# Redesigning a minibinder against Nodulation protein L

The target was Nodulation protein L from Bacteroidota, or possibly one domain of it: MTEKEKKESGLWYNPLDSELYAELMRAKKMMRRYNALEPDDREAMSRLLHELCGAVGEGSHILQPFTCDYGYNIFIGKNTFGNHNITMLDSAPIRIGDNVLIGPNVSFYSVSHPIEADMRRMGMERGRPITVGHDVWIGGGCTILPGVTIGDRAIIGAGSVVAHDIPADTIAKGSPAEVTRKIANTPKHLDY

The starting binder had 63 residues: SMTANEAFRAAAEILRQNLGPQQAELALRIVRRILADDDDDDDDDDEISEEDLELIMELVSSF

Folding the sequences together gives this model.
């Protein structure tokens, strides 16, 4: 198997393989261009984000700076907003739904190294997909770990480390993030 | 301590100053969900829990 085939299969792979390294360099060069655009040039930012990512839905926007490994494993729905200094290490797919709010300094790590030092010394990596549902709010400073699913309409408190799945319609916070509350039905109209 | 209405207005002020109108509206819909009582039609002057106030302020201020 090629190293790229291993990576796509969720196996341990060597990221210094020449094909993978070229893909990494392509994304880094595109990220430098993205982060150098004028912040009010929304059309250019949208075009380049579309070229970089696997998919970006209509109305979605990510503020600068933005950092990723490959780009092509990032899939973003419609009307999703990412604040400043977001990192997406997309060795495996990172899928984010519609109407998601992502606070500043949020990191998505789809990649990890082996627990055993011998394998880690060989530079091996493994990817596990991250999935974020629709209408989620991820507070600033959160870290989302490999293989996590965050269900629809979940709210993640600022500064959390999300190490396991978070059910839909819940609030979770902490390190590791734990569910603290179920969110009730659609809120009643408030006079605001 | 703070009522649900006071918390909403504080969050709205911060969000509208820092976000475009579409993003602020999305965020405020979520703030309303946090503030809503599960099973009561209580007065909007009810005090919110310290937990909910902390959550809202952390989300909004980190944003």
């Amino acid at each position: 198997m090629t190293e790229k085939e291993k990576k796509e299969s969720g196996l341990w792979y060597n990221p210094l393989d020449s094909e993978l390294y070229a893909e990494l360099m392509r994304a880094k060069k595109m990220m430098r261009r993205y982060n150098a655009l004028e912040p009010d040039d929304r059309e250019a930012m949208s075009r380049l984000l579309h070229e970089l990512c696997g998919a970006v839905g209509e109305g979605s926007h990510i503020l600068q700076p933005f950092t990723c490994d490959y780009g092509y494993n990032i899939f973003i729905g419609k009307n999703t907003f990412g604040n400043h200094n977001i990192t997406m290490l997309d060795s495996a797919p990172i899928r984010i739904g519609d109407n998601v709010l992502i606070g500043p300094n949020v990191s998505f790590y789809s990649v990890s190294h082996p627990i055993e030092a011998d394998m880690r010394r060989m530079g091996m990596e493994r990817g596990r997909p991250i999935t974020v549902g629709h209408d989620v709010w991820i507070g600033g400073g959160c870290t989302i770990l490999p293989g996590v699913t965050i269900g629809d309409r979940a709210i993640i408190g600022a500064g959390s480390v999300v190490a396991h799945d978070i059910p839909a319609d819940t609030i979770a916070k902490g390190s590791p993030a734990e569910v603290t509350r179920k969110i009730a039905n659609t809120p009643k109209h408030l006079d605001y | 301590s703070m009522t649900a209405n006071e918390a909403f207005r504080a969050a709205a002020e911060i969000l509208r100053q820092n976000l475009g109108p579409q993003q602020a509206e999305l965020a405020l819909r979520i703030v309303r969900r946090i503030l809503a009582d599960d099973d009561d039609d209580d007065d909007d002057d009810d005090e919110i829990s310290e937990e909910d106030l902390e959550l809202i302020m952390e989300l909004v201020s980190s944003f």

The site consisted mostly of loops. The binder's second and third helices covered a nonpolar surface formed by target Leu101, Trp137, Ile155 and Ile171, with charged Arg153, Asp169 and Arg181 nearby. Its first helix met target Tyr192.

All structures and binding effects described here were predicted by computation, and none was measured. Each candidate was compared with its parent, the best design up to that point.

## L55Y

L55Y was expected to hurt binding. Leu55, in the binder's third helix, had rested against target Ile171, but the candidate could not be placed reliably on the target. Tyrosine's polar hydroxyl may have been a poor match for this nonpolar neighbor.

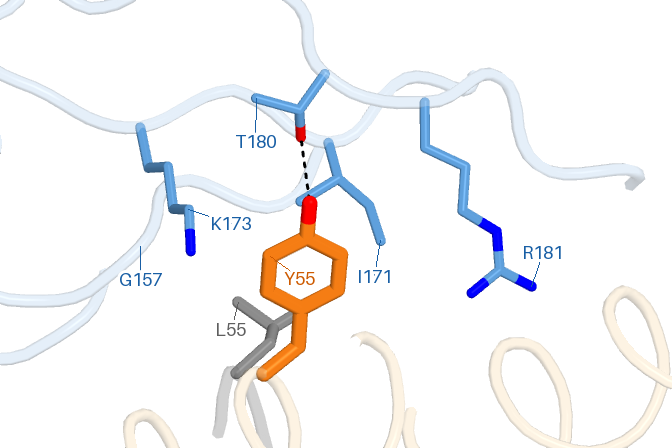
L55Y is shown near target Ile171 and Lys173, with the old side chain gray, the new one orange and target residues blue. The close-ups each come from a single predicted structure, whose polar contacts are dashed; the text goes by what most predictions agree on, which may be fewer bonds.

## F8I + A27L

Together, F8I + A27L were expected to hurt badly. Binder Phe8 had touched target Tyr192, and Ala27 had sat against target Trp137. No dependable complex emerged. Leucine may have crowded the tryptophan, though the loss of the Phe8 ring could also have mattered.

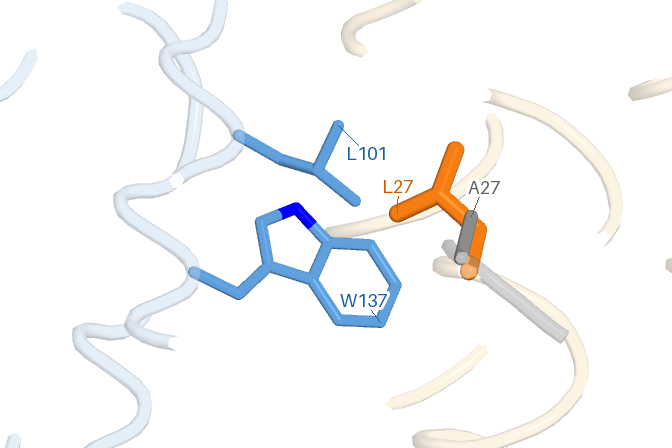
A27L is shown with target Leu101 and Trp137.

## R33I

The prediction for R33I was that it would hurt. Binder Arg33, in the second helix, had formed a salt bridge with target Asp169 and a hydrogen bond to the backbone of target Arg153. The candidate's placement was uncertain, but isoleucine can make neither interaction, which probably outweighed any relief of repulsion between the arginines.

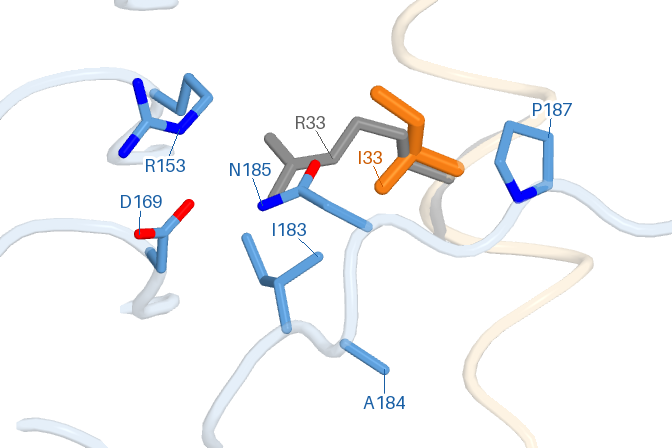
R33I is shown with target Arg153, Asp169 and Ile183.

## A36P + L55Y

A36P + L55Y was expected to do considerable harm. Binder Ala36 had met target Pro187, and Leu55 target Ile171, but this candidate had no trustworthy binding position. The setback exceeded that of L55Y alone, suggesting that proline, which lacks a backbone NH, disturbed the second helix.

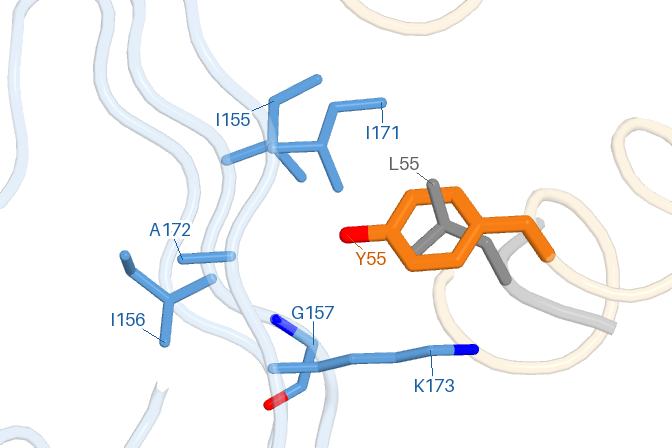
L55Y is shown with target Ile155, Ile171 and Lys173.

## N5W

N5W was expected to make little difference, and the parent stayed. In the first helix, tryptophan kept Asn5's contact with target Tyr192 but lost its hydrogen bond. Binder Arg32 gained a bond to the Tyr192 backbone, perhaps compensating.

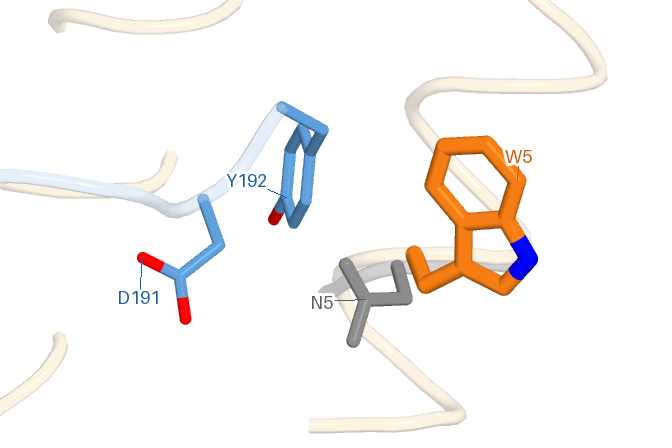
N5W is shown with target Asp191 and Tyr192.

## A4F + F63L

Combining A4F + F63L was expected to hurt. Binder Ala4 had only grazed target Tyr192, whereas the terminal Phe63 had nestled among target Phe81, Leu101, Ile102, Gly103 and Trp137. With no reliable model of the complex, neither change could be singled out.

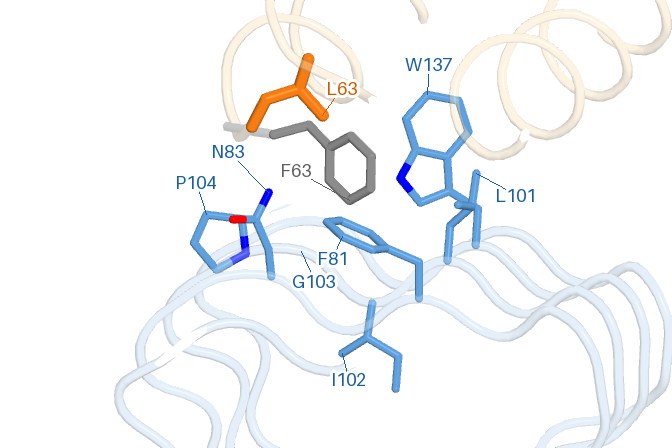
F63L is shown with target Phe81, Leu101, Gly103 and Trp137.

## F8M + D52T

F8M + D52T was expected neither to help nor to hurt, and was not kept. Methionine took over Phe8's contact with target Tyr192. In the third helix, threonine replaced Asp52's salt bridge to target Arg181 with a hydrogen bond. Both changes apparently preserved enough of the original interactions.

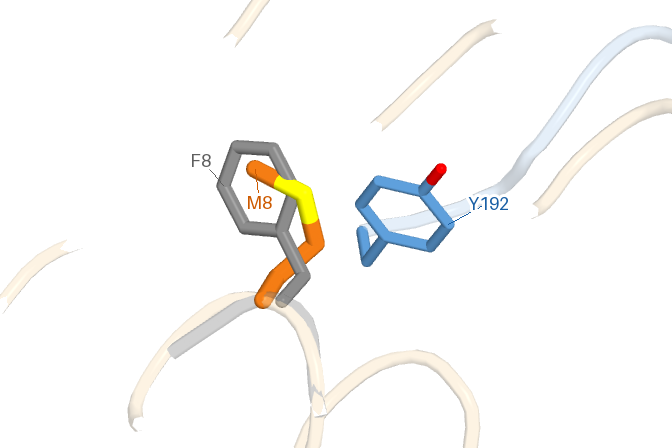
F8M is shown beside target Tyr192.

## L26F

Binding was expected to suffer with L26F. Leu26, in the second helix, had lain against target Asn99 and Leu101. The candidate found no convincing position, possibly because a rigid ring fitted that space less well than leucine.

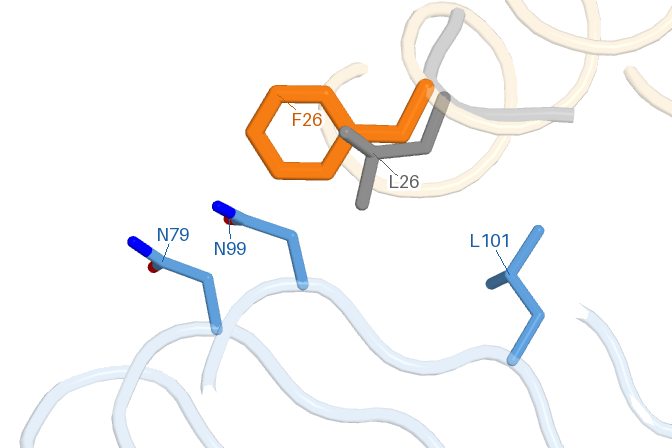
L26F is shown with target Asn79, Asn99 and Leu101.

## R32I

R32I was expected to hurt. Binder Arg32 had leaned on target Leu190, and the new complex was too uncertain to interpret. Isoleucine is shorter and branches near the backbone, so it may have lacked the necessary reach.

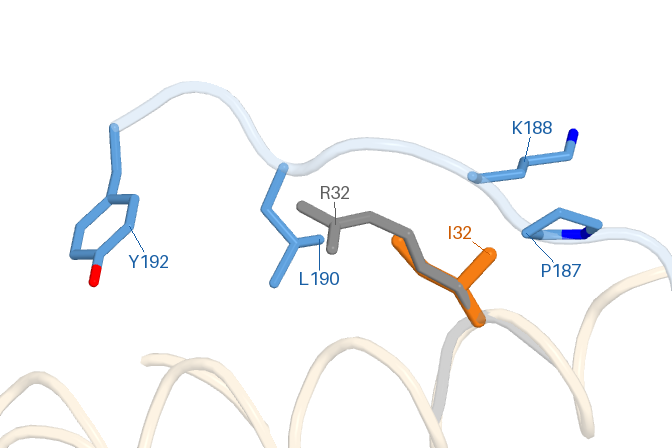
R32I is shown with target Pro187, Leu190 and Tyr192.

## I34F

A large loss in binding was predicted for I34F. Ile34, in the second helix, had touched target Ile155 while its backbone bonded to target Arg181. No credible arrangement was found for the candidate, which suggested that this position needed a particular shape as well as nonpolar character.

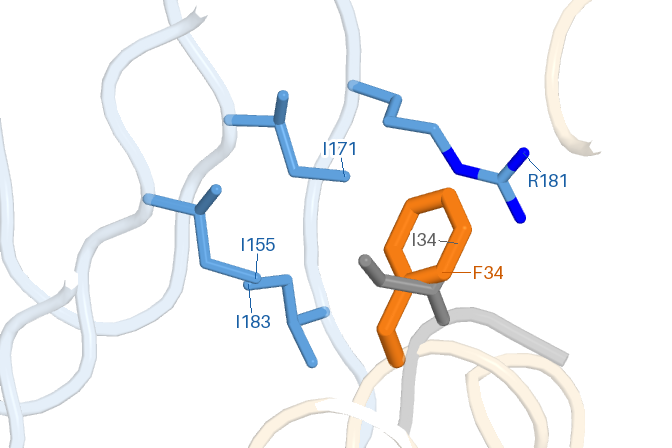
I34F is shown with target Ile155, Ile171 and Arg181.

## F63M

F63M was expected to help, and it became the parent. Methionine retained contact with target Phe81, Gly103 and Trp137, along with the backbone hydrogen bond to target Asn83, but no longer touched target Leu101 or Ile102. These contacts did not explain the gain, although a flexible side chain may have settled more easily.

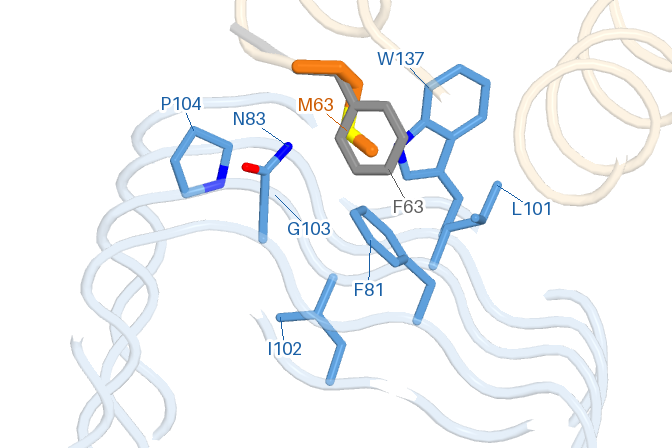
F63M is shown with target Phe81, Asn83, Gly103 and Trp137.

## D37S

Added to the Met63 parent, D37S was expected to help and was carried forward. Asp37, in the second helix, had made no lasting contact with the target. Serine bonded to target Arg181 through both its backbone and its side chain. A small, neutral residue may have approached more easily than aspartate, which is costly to strip of water.

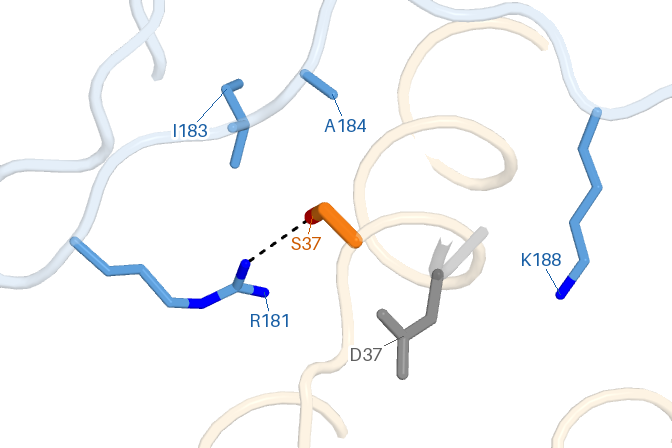
D37S is shown with target Arg181, Ile183 and Ala184.

## I34T

I34T was expected to hurt severely. Threonine made a backbone hydrogen bond to target Arg181 but gave up Ile34's contact with target Ile155. Binder Ser37 also lost both bonds to Arg181, and binder Leu35 left target Tyr192. With the larger phenylalanine and the smaller, polar threonine both faring poorly, isoleucine appeared to provide a close nonpolar fit that supported neighboring contacts.

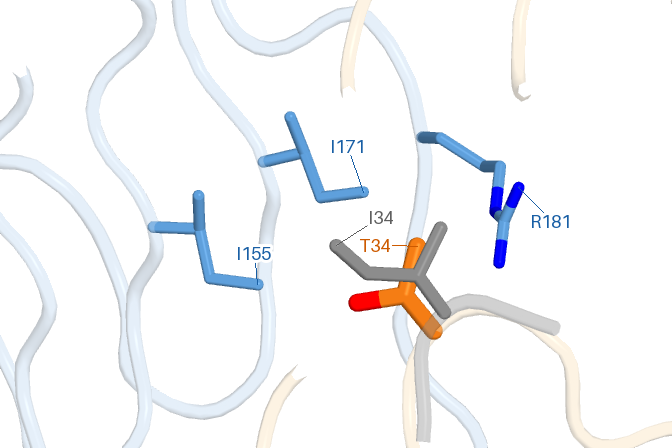
I34T is shown with target Ile155, Ile171 and Arg181.

## D52S

No appreciable effect was expected from D52S, so Asp52 remained. A hydrogen bond again replaced the salt bridge to target Arg181, while binder Ser37 traded its backbone bond to that arginine for contact with target Ala184. The charge at position 52 seemed dispensable when a polar partner remained.

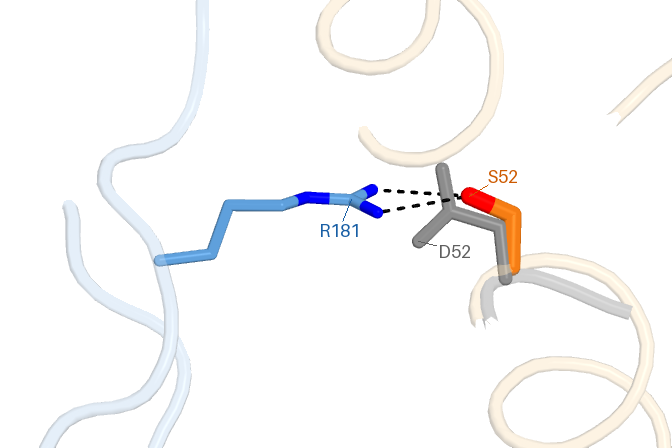
D52S is shown beside target Arg181.

## L55F + L59I

The pair L55F + L59I was expected to help, and both changes entered the parent. Where Leu55 had touched only target Ile171, phenylalanine also reached target Ile155, Gly157 and Lys173. One turn along the third helix, Ile59 kept Leu59's contact with target Trp137 and exchanged Ile155 for Gly139. Elsewhere, binder Ala4 gained a backbone bond to target Tyr192, and Arg33 lost its bond to target Arg153.

Broader nonpolar coverage was a plausible cause, but neither change was tested alone. The contrast with L55Y could have reflected the missing hydroxyl or the different surrounding residues.

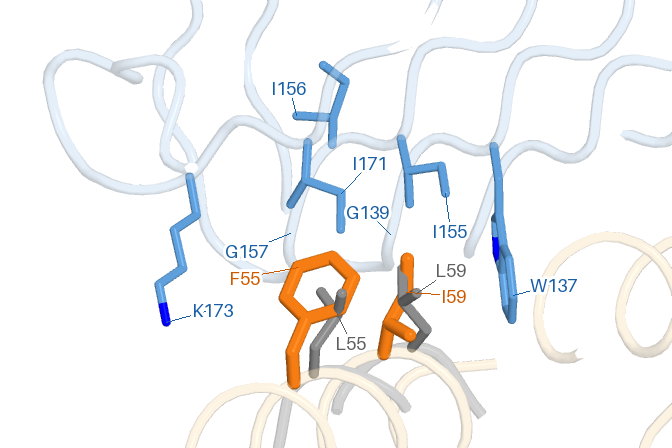
L55F and L59I are shown with target Trp137, Gly139, Ile155 and Ile171.

## Q22K

Q22K was expected to leave binding much as it was, and was not adopted. Gln22, in the second helix, had no persistent target partner, whereas lysine formed a hydrogen bond to target Asn79. Binder Ala4 and Arg32 lost their bonds to target Tyr192, perhaps offsetting that gain.

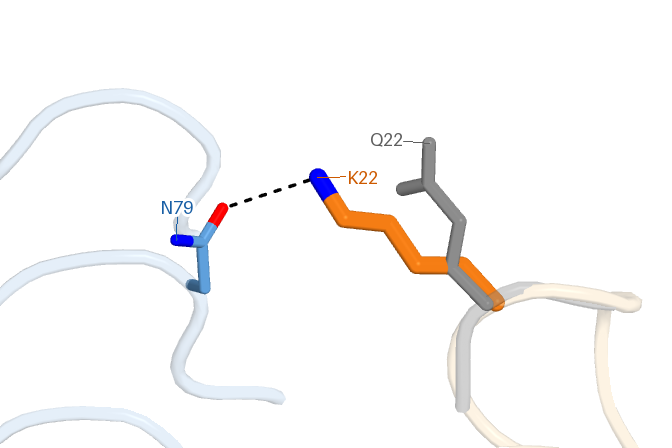
Q22K is shown beside target Asn79.

## The resulting design

The best design carried D37S + L55F + L59I + F63M. It had a confidently modelled interface and was expected to bind far better than the starting binder.

Its sequence was: SMTANEAFRAAAEILRQNLGPQQAELALRIVRRILASDDDDDDDDDEISEEDLEFIMEIVSSM

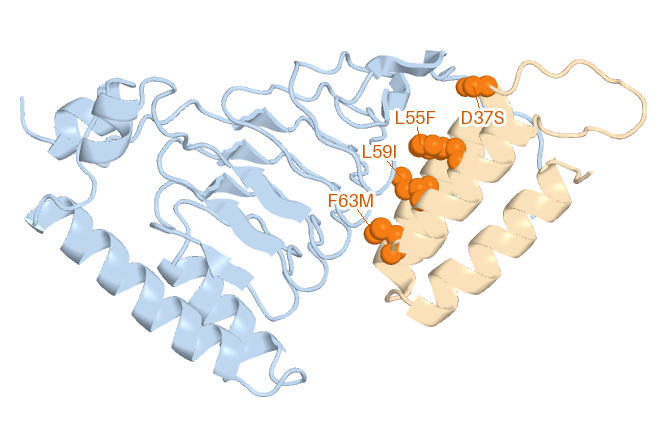
The final complex is shown with the target pale blue, the binder pale orange and the changed side chains as orange spheres.

## What the predictions favored

The predictions favored closely fitted nonpolar side chains over target Leu101, Trp137, Ile155 and Ile171. On the binder, these were Leu26, Ile34 and the Phe55 and Ile59 pair, with flexible Met63 at the terminus. Ala27, Ile30 and Val31 also covered Trp137, though none was changed in isolation.

Around that core, they favored Arg33 opposite target Asp169, long Arg32 beside target Leu190 and Tyr192, and small, polar Ser37 near target Arg181. Position 52 tolerated neutral hydrogen-bonding residues, and the changes at 5 and 22 brought no advantage.

The changes to avoid were phenylalanine or threonine at 34, phenylalanine at 26, isoleucine at 32 or 33, and tyrosine at 55. Proline at 36 was suspect, as were the pairs F8I + A27L and A4F + F63L.